Client: The target is the curli assembly protein CsgC from Paracoccaceae.

Target sequence: MPSCAKLGTGVLAGLIAGTVACADDSPVSTIELTRLDGALRIEGFVSGGTGEATARLEIQHSGSGGNMTTRQARTLMLQQGARFSVASTQINFDTTSTLAVDLVVEAADGIVAHSQTRITREAD

Starting nanobody: QVQLVESGGGLVQVGGSLRLSCVVSGSIVGPSVMGWYRQAPGKRREMVADITSTGYTSYAGSVKGRFTISRDNAKKTSYLQMNNVKPEDTGVYYCRLLLNGPYWGQGTQVTVSS

Here is the predicted structure of the unmutated complex.
Amino acid sequence: MPSCAKLGTGVLAGLIAGTVACADDSPVSTIELTRLDGALRIEGFVSGGTGEATARLEIQHSGSGGNMTTRQARTLMLQQGARFSVASTQINFDTTSTLAVDLVVEAADGIVAHSQTRITREAD
Amino acid sequence: QVQLVESGGGLVQVGGSLRLSCVVSGSIVGPSVMGWYRQAPGKRREMVADITSTGYTSYAGSVKGRFTISRDNAKKTSYLQMNNVKPEDTGVYYCRLLLNGPYWGQGTQVTVSS
Repeated sequence: MPSCAKLGTGVLAGLIAGTVACADDSPVSTIELTRLDGALRIEGFVSGGTGEATARLEIQHSGSGGNMTTRQARTLMLQQGARFSVASTQINFDTTSTLAVDLVVEAADGIVAHSQTRITREAD
Repeated sequence: QVQLVESGGGLVQVGGSLRLSCVVSGSIVGPSVMGWYRQAPGKRREMVADITSTGYTSYAGSVKGRFTISRDNAKKTSYLQMNNVKPEDTGVYYCRLLLNGPYWGQGTQVTVSS
């Protein structure tokens, strides 16, 4: 149940929908990928929410240099209206490369946000 | 509609083993995190194990080395292998699927007796 139940008492359907959106107790995670010459920059972000949380980023990368799994974690004090960078890394990346990135945000009583992105081989 | 159904709970002796299963029915679109949570009487629900779509696992400290989470993406199923169980593992075990928000199963009772 959203904590903004008092905001959901609006009698107009449009207002009800708007007020439910304002009850943003959950953080949002984002993964940004930026292509560079022969490389890929991977950035994780968390925005919104409140309180202490740990963001975990897992990168599984396969390419000409072999297979690699990287895990990073950062503890944050989340605040509404704030956006935190939780990881920034760069990997070698070419047309034979594959990528799986998983970003999970965990509070005291479990995971509250996650994002995932994948790149498969482009030659296929 | 996404629905989660746990199975495999029951009575197990201290030091024994038990395997829980969670089947997701309905469509799963996009990346997901599957997990197991438990609640003992009078306590808050706590995370036991998580597994991401890429196979990354995370465990509560109290179960590391004893419990193993796995998933079969084709069957939309997660498994929790519980080995060397202890009395403090007693509780209701809930399957969780995290997509845009959390989905929960109804729970399956695990009781560890000596």

Consultant: The structures and binding effects here are all a prediction model's estimates, presumably sensible but never measured.

Client: Numbering straight along each chain, what happens with Y56R plus R96L in the nanobody?

Consultant: Predicted affinity decreases. In the parent sequence, Tyr56 in CDR2 rests against the target's Arg71, while Arg96 in CDR3 lies on target Ile111 and hydrogen-bonds to its backbone. Leucine's side chain cannot make that bond, but the variant has no reliable placement, and either swap could be responsible.

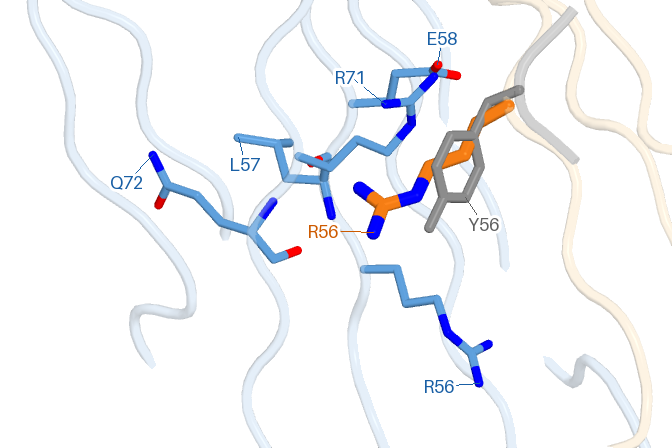
Y56R overlaid on the parent's pose near target Arg56, Glu58 and Arg71, with the old side chain gray, the new one orange and target residues blue. Only one of the repeated predictions is pictured each time, with dashes for its possible hydrogen bonds; the text goes by what most predictions agree on, which may be fewer bonds.

Client: What about L98I, in CDR3?

Consultant: It is predicted to be harmless, with no real gain, so the parent sequence stays. Leu98 sits against target Ile111 and His114, whereas isoleucine only grazes Ile111. The binder shifts, with Tyr37 bonding to the target's Asp109 backbone and Tyr56 meeting target Arg56 and Val104, which may compensate.

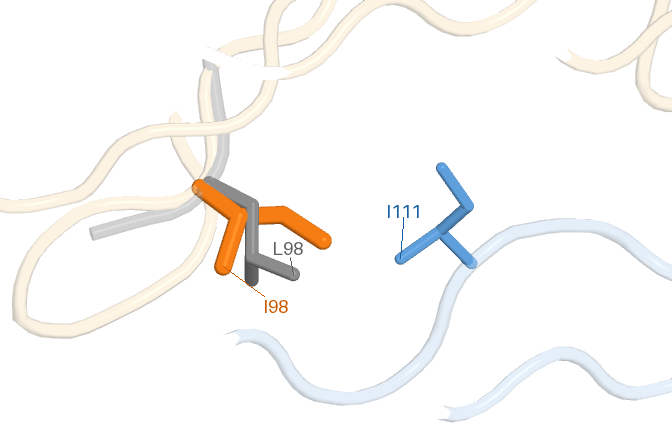
L98I beside target Ile111, with the parent overlaid on the variant's pose.

Client: And V33Q with Y56R?

Consultant: Predicted binding is weaker, and the pose is uncertain. Val33 in CDR1 offers a compact nonpolar surface to target His114, while glutamine is longer and polar. Arginine at binder position 56 might be repelled by target Arg71, though this round does not isolate it either.

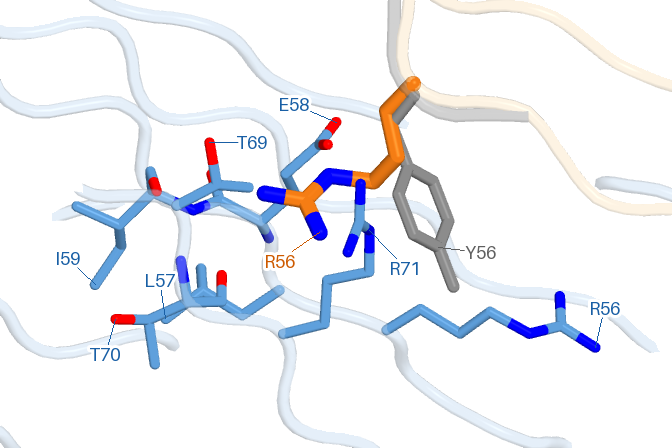
Y56R overlaid on the parent's pose near target Arg56, Glu58 and Arg71.

Client: How does R96V fare alongside L98S?

Consultant: The pair is inferior by the score, with no dependable pose. Both original CDR3 residues touch target Ile111. Valine gives up arginine's bond to the backbone, and serine offers much less nonpolar surface than leucine, so either could loosen the hold.

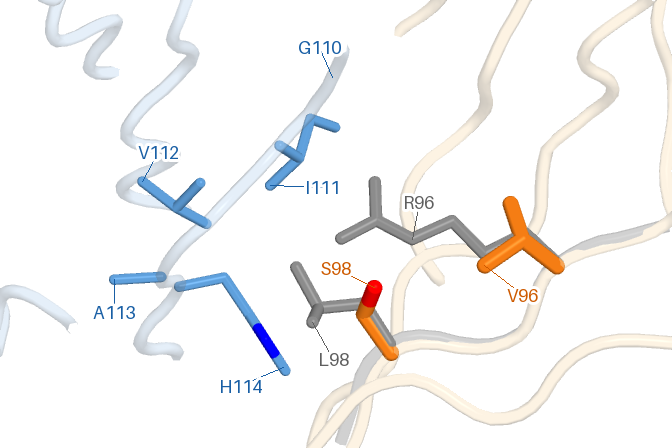
R96V and L98S overlaid on the parent's pose along target Gly110 to His114.

Client: Suppose the round combines P31D and D50F.

Consultant: That is predicted to weaken binding. Pro31 in CDR1 leans on target Gln116, and Asp50 in CDR2 touches target Ile111 while sitting near the like-charged Glu106. Removing that repulsion sounds attractive, but phenylalanine adds bulk and the other swap removes a rigid proline. Where the variant sits is unclear.

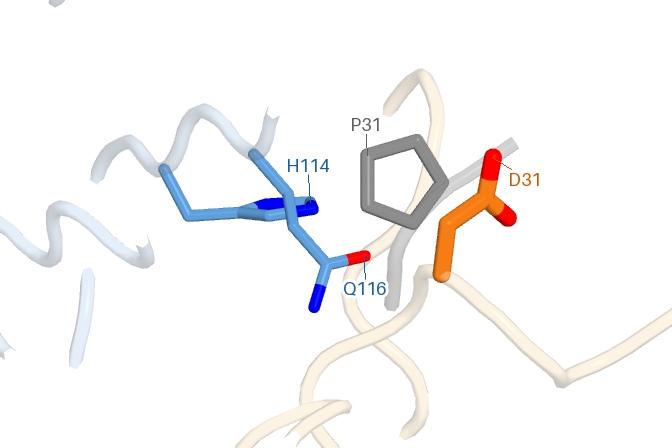
P31D overlaid on the parent's pose near target His114 and Gln116.

Client: What does S58D do?

Consultant: It is predicted to be harmful. Ser58 in CDR2 has no lasting contact to lose, and the variant's pose is unreliable. One plausible explanation is that aspartate brings negative charge near target Glu106.

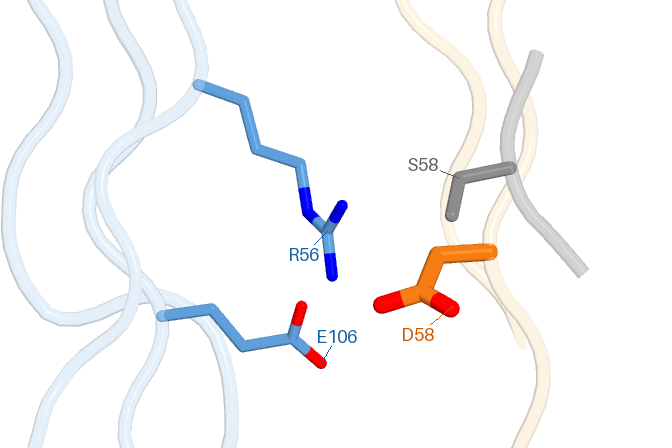
S58D near target Arg56 and Glu106.

Client: And L99R, in CDR3?

Consultant: Predicted affinity is essentially unchanged, so the swap is not kept. Leu99 bonds to target His114 through its own backbone, while Arg99 finds no consistent partner. Apparently neither that bond nor the leucine side chain is essential.

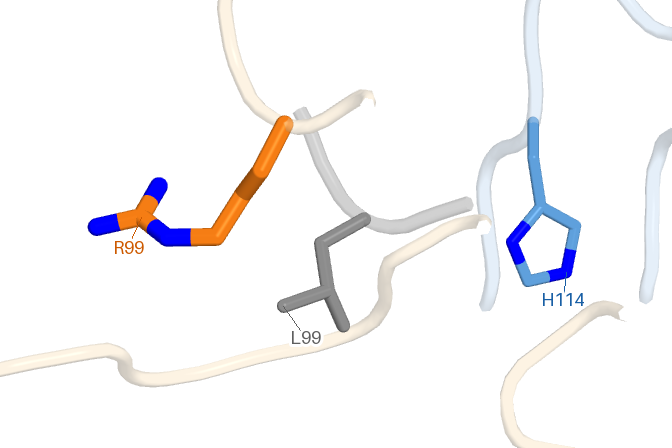
L99R near target His114.

Client: What about R96L by itself?

Consultant: Predicted binding is weaker, with no trustworthy pose. Leucine keeps nonpolar bulk but cannot donate arginine's hydrogen bond to the backbone of target Ile111. This suggests the bond matters, and it could account for the losses in both earlier pairs that replace Arg96.

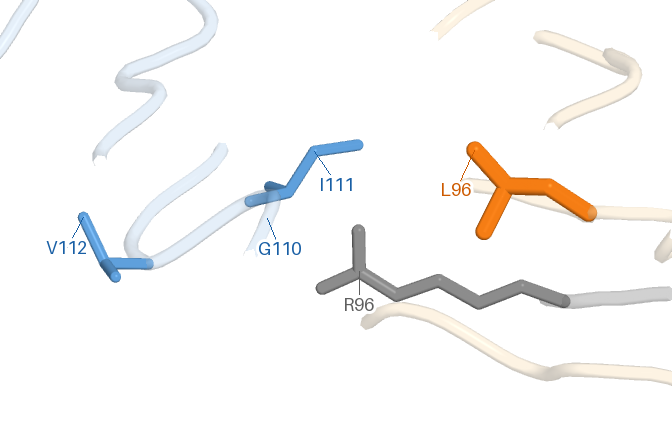
R96L beside target Gly110, Ile111 and Val112.

Client: How does T54S turn out, in CDR2?

Consultant: Predicted affinity increases, and this becomes the parent sequence. Thr54 bonds to target Glu58 and touches Gln60. Serine keeps the hydroxyl without the methyl group and bonds to target Asp102 instead. The binder shifts, bringing its Tyr56 onto target Val104, so the benefit may come from the new seating as a whole.

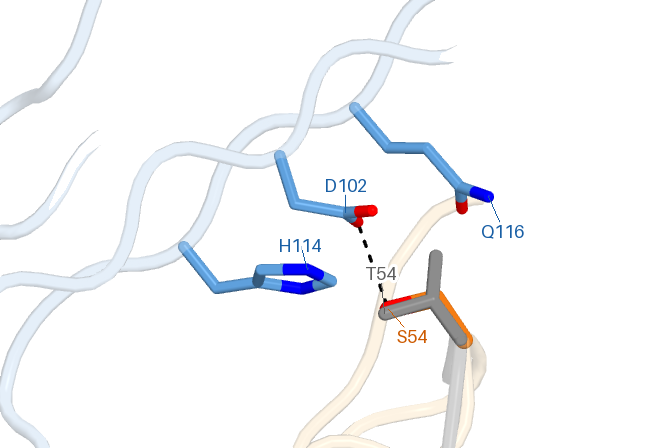
T54S near target Asp102, His114 and Gln116, with the parent overlaid on the variant's pose.

Client: From there, what about P31D with D50I?

Consultant: Predicted affinity decreases sharply, and the pose becomes doubtful. Binder Asp50 now hydrogen-bonds to the backbone of target Ile111 as well as touching that residue, and isoleucine can supply only the nonpolar contact. Pro31, which rests on target Gln116, is replaced too, so the blame cannot be divided.

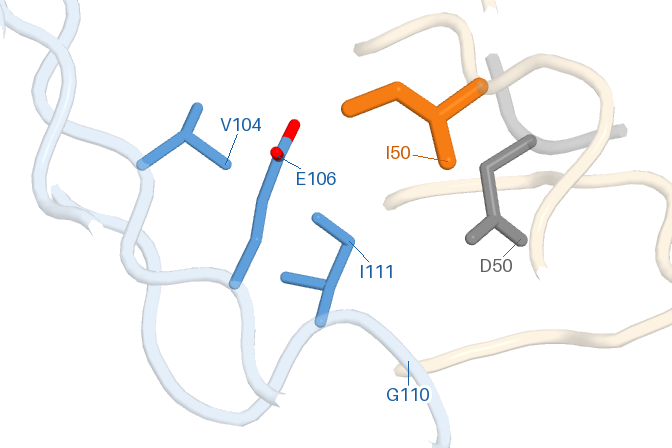
D50I among target Val104, Glu106, Gly110 and Ile111.

Client: And S58H?

Consultant: It is predicted to be very harmful. In this parent, binder Ser58 hydrogen-bonds to target Glu106. Histidine can form hydrogen bonds too, but its ring may be too large for the space. Without a reliable pose, that remains an inference.

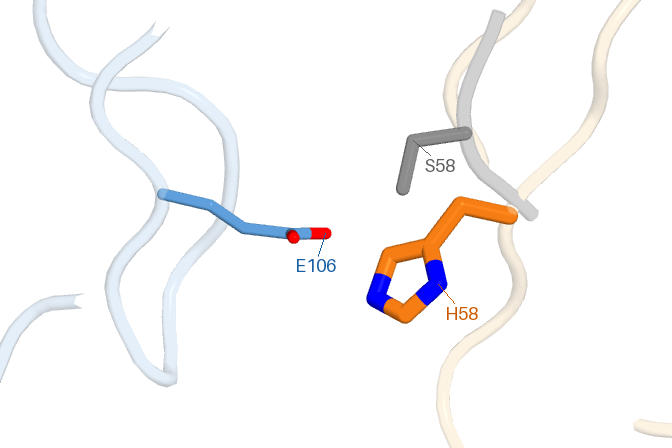
S58H beside target Glu106.

Client: What happens with Y56A?

Consultant: Predicted binding is much weaker, with no settled pose. Binder Tyr56 spreads across target Val104, Glu106 and Ile111. Alanine's methyl group cannot cover that patch, so the lost ring surface is the likely cause.

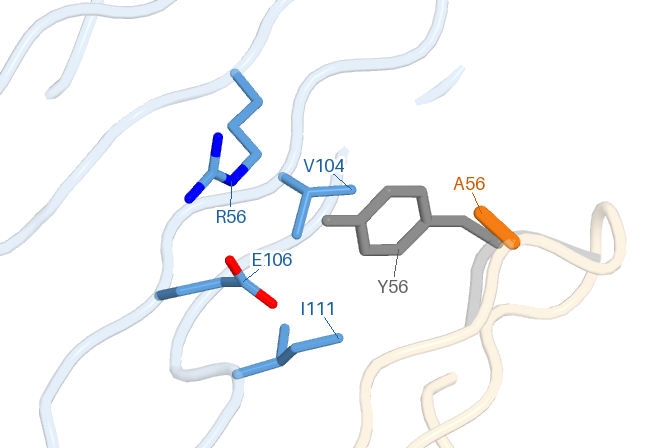
Y56A overlaid on the parent's pose near target Arg56, Val104, Glu106 and Ile111.

Client: What if it is Y56T, together with N100A?

Consultant: That is far inferior by the score, and its placement is uncertain. Threonine has a hydroxyl but lacks tyrosine's reach across the same patch. Asn100 in CDR3 has no regular target contact, so suspicion falls on the missing ring, although the two swaps are not separated.

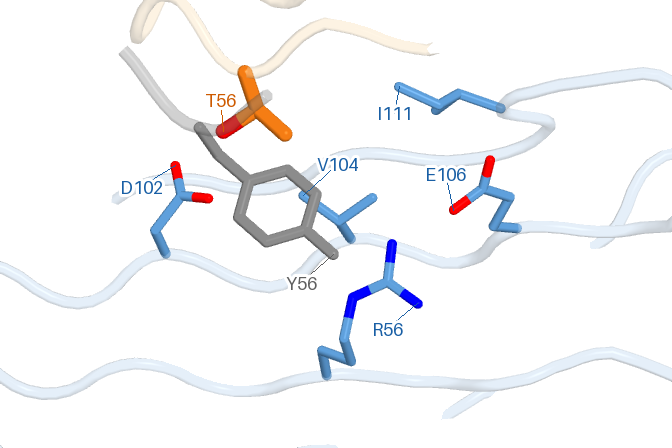
Y56T near target Arg56, Asp102, Val104, Glu106 and Ile111.

Client: How about D50W and T52Y, both in CDR2?

Consultant: They are predicted to weaken binding greatly. Asp50 holds the backbone of target Ile111, and Thr52 sits against target His114. Two large aromatics may crowd that space while sacrificing the aspartate's bond, but no credible pose emerges to show it.

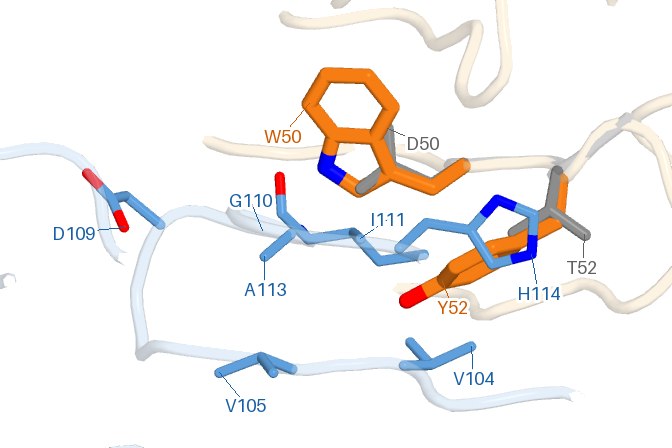
D50W and T52Y overlaid on the parent's pose near target Val104, Ile111 and His114.

Client: And S53N, in the same loop?

Consultant: Predicted binding stays about level, so the parent keeps serine. Ser53 only brushes target His114 and Gln116, whereas the longer asparagine hydrogen-bonds to Gln116. An added bond need not help, perhaps because it merely replaces bonds to water.

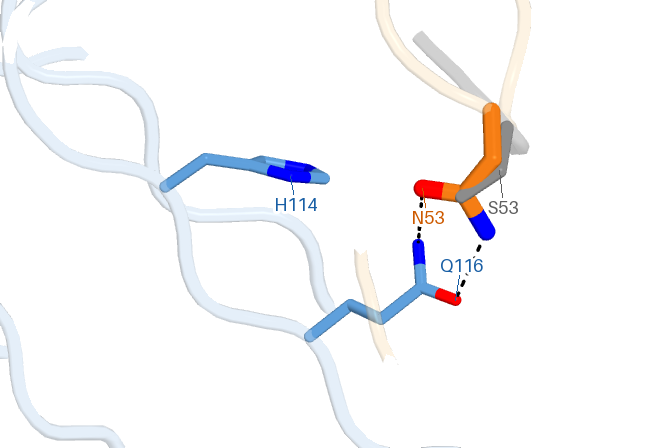
S53N near target His114 and Gln116.

Client: What does L98W bring?

Consultant: Predicted affinity decreases, and the pose is in doubt. Binder Leu98 lies against target Val112 in this parent. Since isoleucine is tolerated earlier, the site seems to suit a medium aliphatic side chain, and tryptophan may be too bulky.

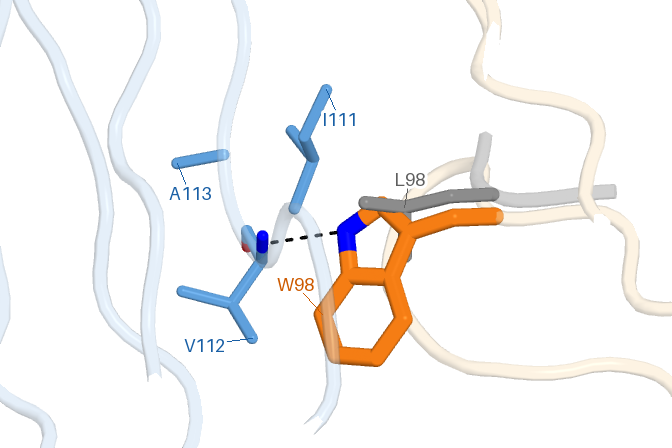
L98W beside target Ile111, Val112 and Ala113.

Client: What about S58A with L99H?

Consultant: The pair is predicted to be helpful and becomes the parent sequence. Binder position 58 trades its bond with target Glu106 for nonpolar contact with Ile111, and binder Pro31 gains contact with target His114. Neither leucine nor histidine at 99 has a persistent partner. That points toward the alanine, without establishing which swap helps.

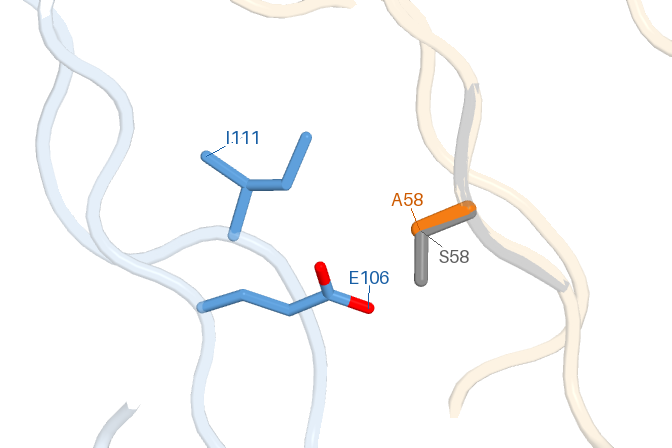
S58A near target Glu106 and Ile111, with the parent overlaid on the variant's pose.

Client: And T52H with A58V?

Consultant: Predicted binding is stronger, so both carry forward. Thr52 rests on target His114, whereas His52 hydrogen-bonds to target Asp102, a natural partner for its ring NH. Val58 only skims target Glu106, Gly110 and Ile111, where alanine sits firmly on Ile111.

The binder also shifts. Its Pro31 moves from target His114 to Asp102, its Tyr56 gains contact with Glu106, and its Leu98 with Ile111. Meanwhile, binder Ser54 loses its bond to target Asp102, and binder Tyr37 its bond to the Asp109 backbone. Neither swap can be credited alone.

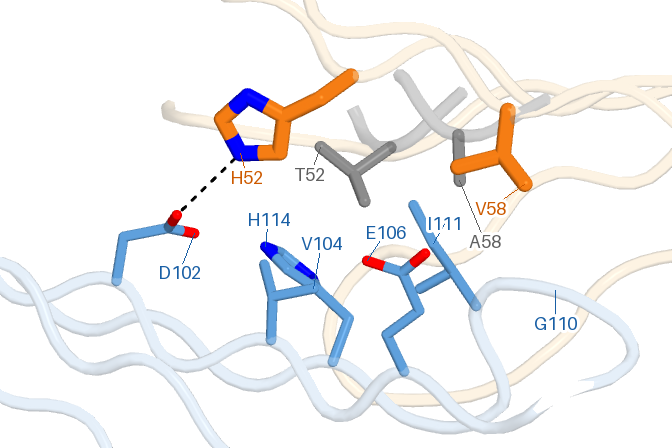
T52H and A58V with target Asp102, Val104, Glu106, Gly110, Ile111 and His114.

Client: How does G101N do, in CDR3?

Consultant: It is superior by the score and is kept. Gly101 just grazes target His114, and Asn101 has no stable target contact, so direct contacts do not explain the gain. The pose shifts, possibly because replacing a flexible glycine changes the loop's preferred shape.

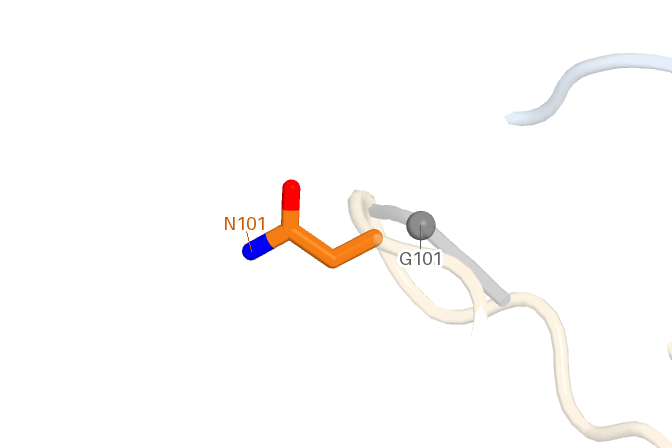
G101N, with no target residue close enough to be drawn.

Client: Where does that leave the design?

Consultant: That last variant is the best overall, with a confidently modelled interface and much stronger predicted binding than the start. It carries T52H, T54S, S58V, L99H and G101N.

Final sequence: QVQLVESGGGLVQVGGSLRLSCVVSGSIVGPSVMGWYRQAPGKRREMVADIHSSGYTVYAGSVKGRFTISRDNAKKTSYLQMNNVKPEDTGVYYCRLLHNNPYWGQGTQVTVSS

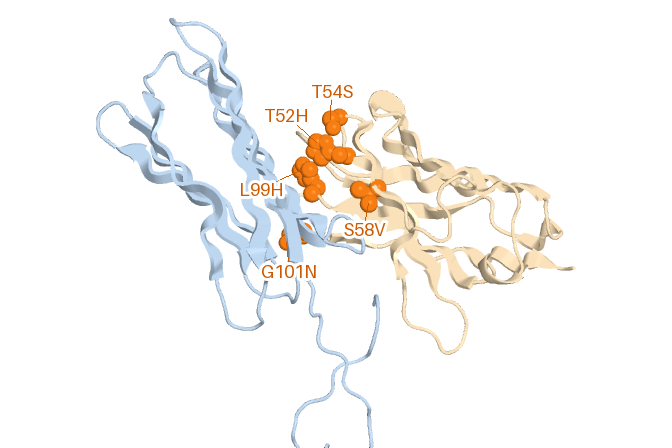
The whole final complex, with the target pale blue, the binder pale orange and side chains that differ from the start as orange spheres.

Client: So what does this target want from a binder?

Consultant: The predictions favor a binder that combines hydrogen bonding and nonpolar cover around target Ile111. In the final model, binder Asp50 and Arg96 bond to its backbone, while Val33, Val58 and Leu98 press against it. Val33 and Leu98 also cover target His114.

Nearby, they favor tyrosine at binder position 56, which both contacts and bonds to target Glu106, and a donor for target Asp102, supplied by His52. Binder Pro31 and His99 flank target Gln116, and Asn100 bonds to its backbone. The framework adds Met47 against target Asp109 and Gly110, and Arg45 and Trp104 against target Pro2.

On the binder, the predictions favor a small, uncharged side chain at 58, a medium aliphatic one at 98, serine at 54 and asparagine at 101, while 53 and 99 tolerate the changes tried. They argue against removing Arg96, shrinking Tyr56, putting aspartate or histidine at 58, or placing tryptophan at 98. Hydrophobic replacements for Asp50 also look unfavorable, though they appear only alongside other swaps.